# Tuning an antibody against a response regulator receiver domain

The target is a response regulator receiver domain-containing protein from Mucilaginibacter.

Target sequence: MIIPTSAVNTCIIDNNKIYAYGFKKLLSIKDLSNQVTHFDNGSEAIAHLRDPDNAQNLPDIIFLDLSMPVMDGWEFMKEFEEIKSQLGKKISVYILSSSIDSQDIDRAKNIPSISDYIFKPVDVQRLQEIFKDLQGIARQ

Starting antibody Fv, numbered sequentially along each chain: VH: EVQLVESGAEVKKPGSSVKVSCKASGYTFTDYNMHWVRQAPGQGLEWMGGIDPEKNAAYYAQKFQGRVTITADESTSTAYMELSSLRSEDTAVYYCARGDILQINKFDVWGQGTTVTVSS VL: QSALTQPASVSGSLGQSVTISCTGTSSDVKNLRGVSWYQQHPGKAPNLMIYETNRHFGVSNRFSGSKSGNTASLTISGLQAEDEADYYCSSQISDDSAVFGGGTKLTVL

Here is the predicted structure of the unmutated complex.
């Protein structure tokens, strides 16, 4: 019996529409994600997460860019930390950034909700490992 | 077999335009991006831009912004590059290249190249 | 002037090793991202050899890529006559923009 591979809902928070669309396409090609939602900035993403009408459509994983207009990735994390206990679902956050600044990496390590810091461009093999681990957790 | 086959050589006058085609086969056209790279005689490779053929969403090197238009036709698995306001410096071989979705400069398959000569 | 600097030429004897460098020279390519390497023989289209530090399918294990800081390197060991070619590095400037280095002519002595 073949178990469906896409049980994971993904959220992409990135202001580069071409990159975000390509990322969404890759997830579809590799059959890694069920739903993929995209936001251009942290403010729109937080509003979505706070809206109780979306409680049944929350992501399992967020890929978060750091440098965005309106609300950057760090401001998003600050807002997310305030609401995460109210969401009723465990959401894993991965930073997806081109910055190799040790201050950014160290800052991310000190935020418990951030699962890892991934450098752009993303390695497809690394993505497959991340989603495999999430699918293993979801089988509980 | 994955192949990219480009249109034939062109001779153009200054001020005119050229449109080069790149027909893809052997793979799902919309699973990859398509890029255009040129090489003037005796010179290096110069990236011009690329396109996501599913959305027909093109992006361009700053140098060519406003002069180059990249398009794709999913129904024929063909990408196009049109360069306008040609000058002698645009004399080059123009390559199409298949690119990875996320690592955009991973060009794993190349066309044979189209020679464009701009002369009066 | 190119945002990626390569030596104009390098040479090596049959059976030896050479290394070709690729260095980011502007803020847009500082800390190089998405580095790839291409081999081009005269009159032919370029061929992908290395992306990041991985060999492309079918590329000999004599070719290897590495990166340290803002410099990427292509190393060719066990030089053969057919390795004589032009070699180009490429890096991403942004999520939707890329650049090539100026190219390096490898001569096999």

Nothing here is measured: all structures and effects on binding are computed predictions.

## 1. What does VH A58E do in CDR-H2?

Prediction: The mutation is expected to weaken binding. It replaces a small side chain with a longer, acidic one, but neither version can be placed reliably on the target, so contacts offer no explanation. The starting design remains the incumbent, the best so far.

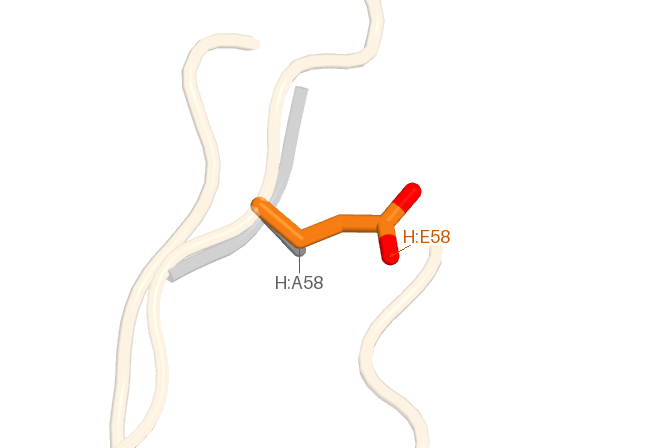
VH A58E, with the old binder overlaid on the new pose, the old side chain gray and the new one orange; target residues, blue elsewhere, are too distant to draw. Here and below, any dashes link polar atoms that lie close in one sampled model; a bond that most other predictions lack is treated as absent in the text.

## 2. How do VH N33D and VL D95N fare together?

Prediction: Modelled binding weakens, and the incumbent stays. CDR-H1 gains a negative charge while CDR-L3 loses one. The pose is still uncertain, and the two effects cannot be separated.

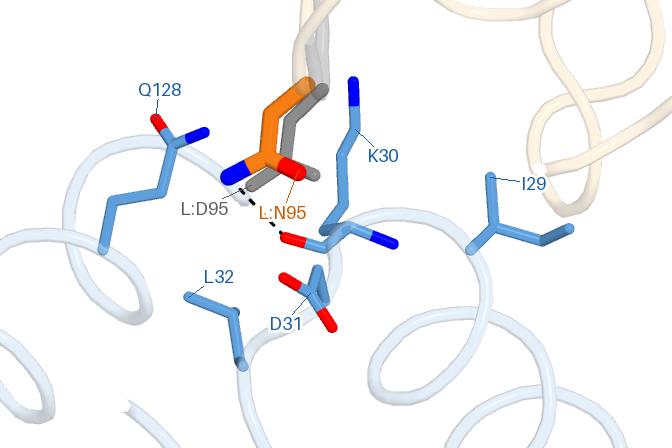
VL D95N, with the old binder overlaid on the new pose, near target I29, K30, D31, L32 and Q128.

## 3. What happens with VL D96E?

Prediction: Weaker binding is expected, so the mutation is dropped. This CDR-L3 side chain keeps its charge and grows by one carbon. Without a dependable pose, the cause of the loss is unclear.

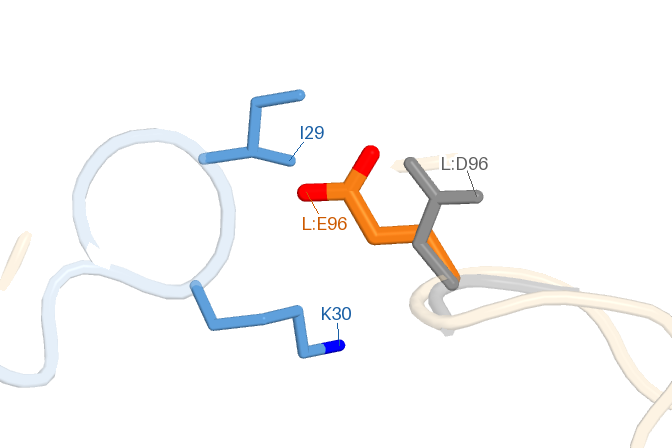
VL D96E, with the old binder overlaid on the new pose, beside target I29 and K30.

## 4. How does VH L102D affect binding?

Prediction: It is predicted to weaken binding and is set aside. Replacing leucine with a charged residue removes hydrophobic surface from CDR-H3. That may matter, but there are no trustworthy contacts to check the idea against.

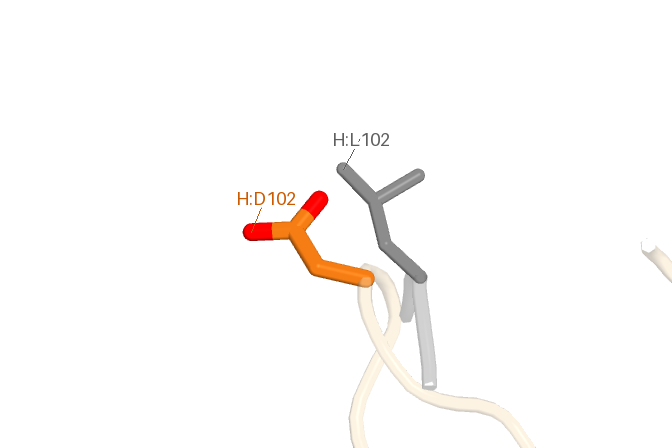
VH L102D, with the old binder overlaid on the new pose and no target residue near enough to draw.

## 5. What does VL D95E change?

Prediction: Computed binding is weaker than the incumbent's. Glutamate carries the same CDR-L3 charge farther from the backbone, but the antibody's placement remains unresolved, leaving the result unexplained. VL D95 stays.

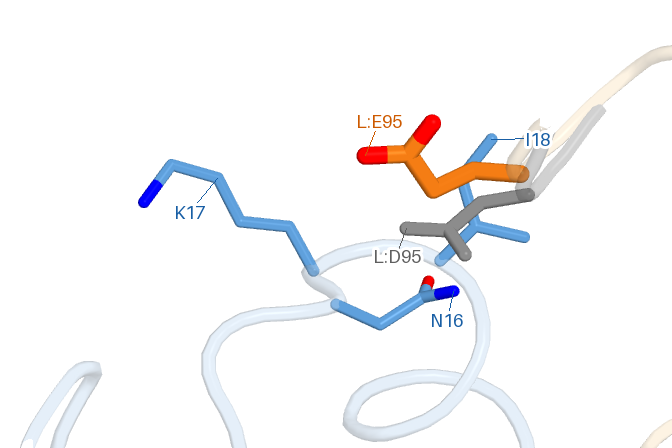
VL D95E, with the old binder overlaid on the new pose, alongside target N16, K17 and I18.

## 6. What comes of pairing VL R33E with VL E52F?

Prediction: The pair is expected to weaken binding, and neither is kept. One reverses a charge in CDR-L1, and the other trades an acid for an aromatic ring in CDR-L2. No reliable pose emerges, and either could be responsible.

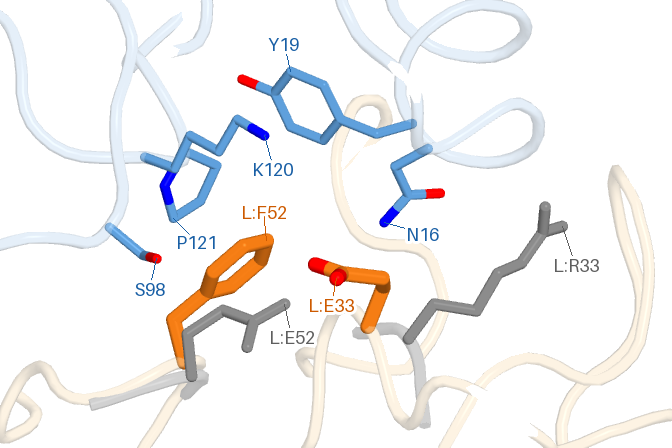
VL R33E and VL E52F, with the old binder overlaid on the new pose, near target N16, Y19, S98, K120 and P121.

## 7. What is the effect of VH Y59M?

Prediction: Binding weakens in the model, so the starting design holds. A flexible thioether replaces an aromatic ring in CDR-H2, but both poses are too uncertain to show what is lost.

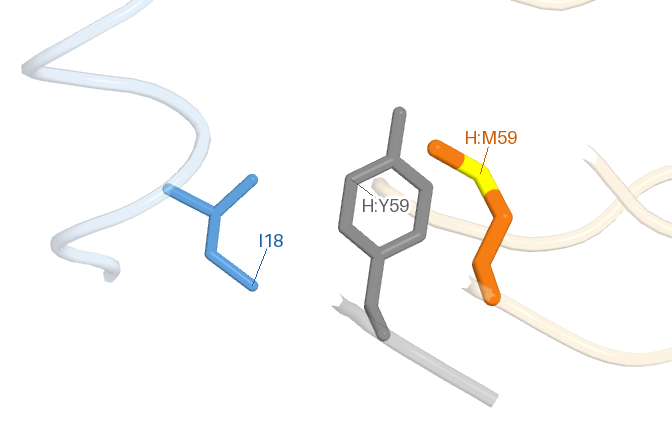
VH Y59M beside target I18.

## 8. What happens with VH I101L?

Prediction: The mutation is predicted to strengthen binding greatly, and this variant becomes the incumbent. The antibody now adopts a well-defined pose, with VH L101 in CDR-H3 resting against G22, K25 and L26 on a target helix.

Isoleucine branches next to the backbone, whereas leucine branches one carbon farther out. Glycine has no side chain, so target G22 plausibly leaves a hollow that leucine's shape fills better. This is an inference, since the isoleucine version gives no reliable contacts for comparison.

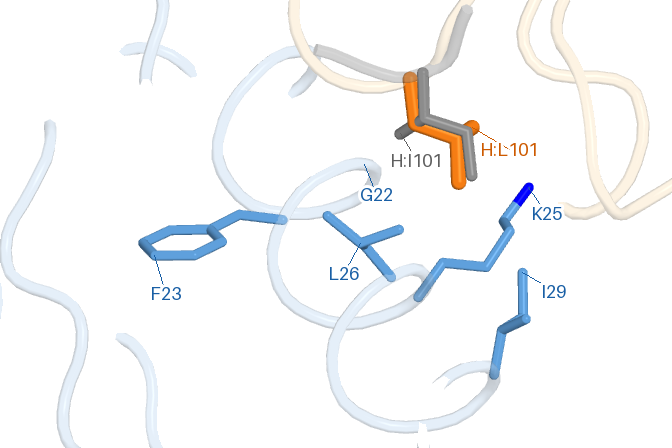
VH I101L among target G22, F23, K25, L26 and I29.

## 9. How does VH Y59M fare with VH L101 in place?

Prediction: Modelled binding weakens sharply, and tyrosine stays. Both side chains lie against target I18, so the contact partner alone does not explain the loss. A broad, rigid ring may cover I18 better than flexible methionine, consistent with tyrosine's advantage in step 7.

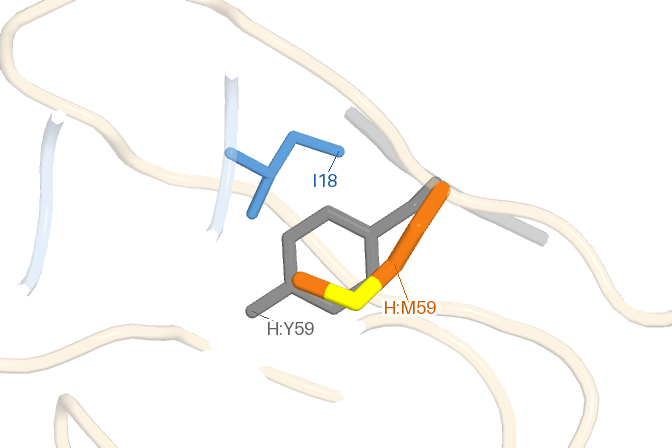
VH Y59M with target I18.

## 10. What does VH L102I do?

Prediction: Weaker binding is expected, leaving the incumbent unchanged. VH L102 nestles among target Y19, F23, L26 and V122, a hydrophobic patch. Isoleucine keeps those partners and also reaches target P121, yet its branch near the backbone may fit less comfortably. Touching more residues need not mean fitting better.

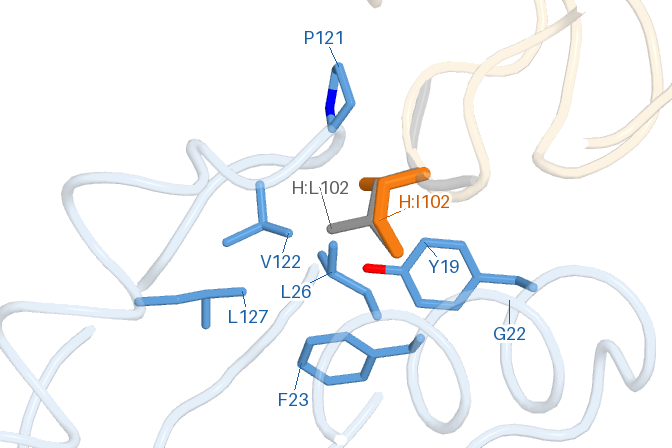
VH L102I amid target Y19, F23, L26, P121 and V122.

## 11. What if VH L101W and VL D96Q arrive together?

Prediction: They are expected to weaken binding greatly, and both are discarded. In the incumbent, VH L101 meets target G22, K25 and L26, while VL D96 hydrogen-bonds to target N16 and leans on I18. After the mutations, the pose is no longer dependable.

Tryptophan may be too bulky for the space over the helix, and the longer, neutral glutamine may disturb the hydrogen bond. This step cannot separate those possibilities.

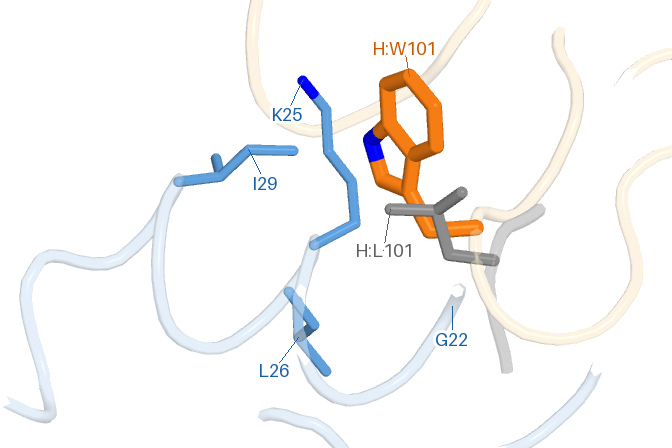
VH L101W near target G22, K25, L26 and I29.

## 12. How does VH N56G affect binding?

Prediction: Computed binding strengthens, and the mutation joins the incumbent. Neither residue makes lasting contact with the target, so direct interactions do not account for the gain. Glycine allows unusual backbone angles and may help CDR-H2 settle into a suitable shape.

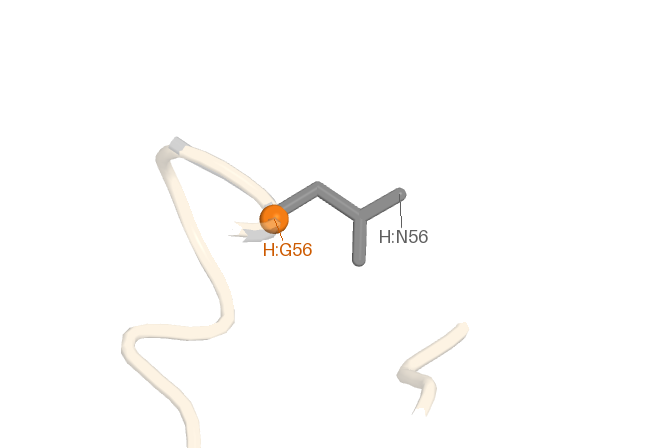
VH N56G, with no target residue close enough to show.

## 13. What does VH D31L change?

Prediction: It is predicted to weaken binding, so aspartate remains. Both residues touch target I29 from CDR-H1. Leucine looks like a natural partner for isoleucine, but it gains no new neighbor. Perhaps the position stays partly exposed to water, which would suit a polar side chain.

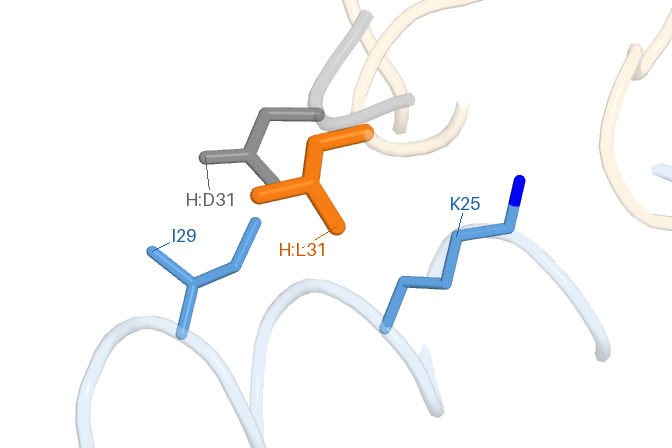
VH D31L beside target K25 and I29.

## 14. What is the effect of VL Q92L?

Prediction: Modelled binding is essentially unchanged, and the incumbent keeps glutamine. That CDR-L3 residue only grazes target P121, whereas leucine sits against it. The closer hydrophobic contact apparently adds little, or is offset by a cost elsewhere.

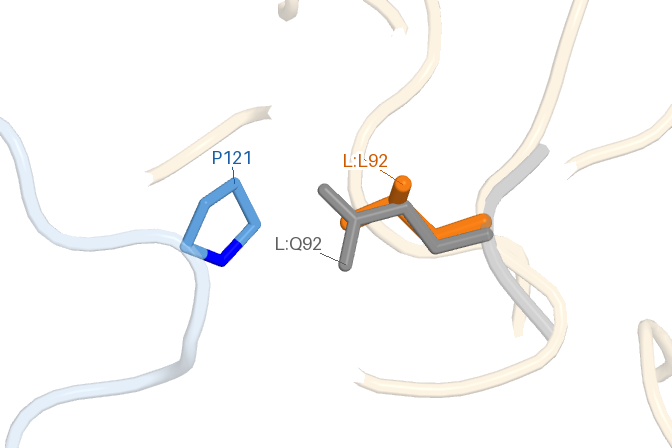
VL Q92L next to target P121.

## 15. What comes of combining VH A57L and VL F57S?

Prediction: Stronger binding is expected, and both mutations enter the incumbent. In CDR-H2, VH A57 only brushes target I18 and Y21, while the larger leucine settles against both. In CDR-L2, neither VL F57 nor VL S57 stays in contact with the target.

Better hydrophobic packing by VH L57 is a plausible explanation, but neither mutation is tried alone, so the gain belongs to the pair.

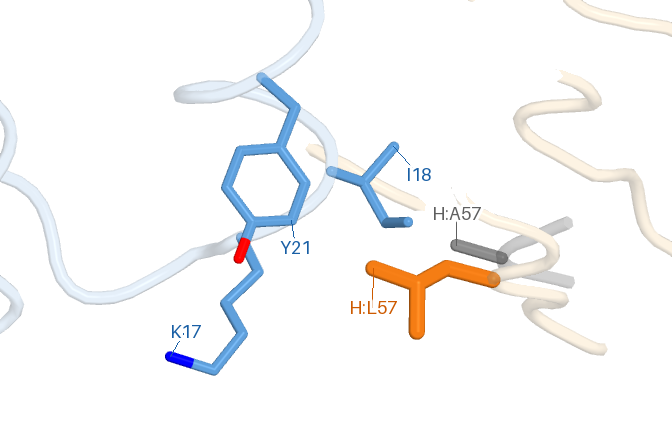
VH A57L alongside target K17, I18 and Y21.

## The resulting design

The best design in the series carries VH N56G, VH A57L, VH I101L and VL F57S. It is predicted to bind far more strongly than the start, with a confidently modelled interface.

Final sequence: VH: EVQLVESGAEVKKPGSSVKVSCKASGYTFTDYNMHWVRQAPGQGLEWMGGIDPEKGLAYYAQKFQGRVTITADESTSTAYMELSSLRSEDTAVYYCARGDLLQINKFDVWGQGTTVTVSS VL: QSALTQPASVSGSLGQSVTISCTGTSSDVKNLRGVSWYQQHPGKAPNLMIYETNRHSGVSNRFSGSKSGNTASLTISGLQAEDEADYYCSSQISDDSAVFGGGTKLTVL

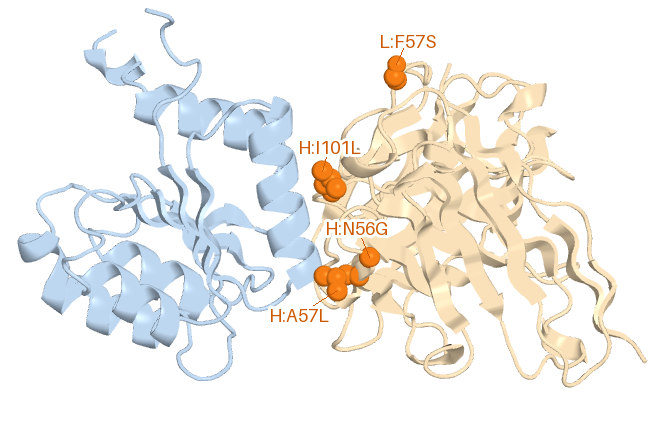
The whole final complex, with the target pale blue, the binder pale orange and side chains that differ from the start as orange spheres.

## What this target wants from a binder

The predictions favor precisely shaped hydrophobic side chains against the target's helices. VH L101 covers target G22, K25 and L26, while VH L102 meets Y19, F23, L26 and V122. Leucine is preferred over isoleucine at both positions, especially VH 101. In CDR-H2, tyrosine is favored at VH 59 against target I18, as is glycine at VH 56. Leucine at VH 57 appears to suit target I18 and Y21, though its evidence is shared with VL F57S.

Polar contacts surround this core in the final model. Target K25 forms salt bridges with VH D52 and E54 and a backbone hydrogen bond with VH T30. VL R33 hydrogen-bonds to target S98, and VL D96 to target N16. VL D95 forms a salt bridge with target K120, despite lying near the like-charged target D14. Aspartate is favored over glutamate at VL 95 and 96, although those comparisons lack a reliable pose.

The predictions argue against aspartate at VH 102, glutamate at VH 58, methionine at VH 59, and the combination of VH W101 with VL Q96. They also give no general reward for hydrophobicity: leucine weakens modelled binding at VH 31 and makes little difference at VL 92. They favor nonpolar side chains where the shape fits, with the surrounding polar contacts preserved.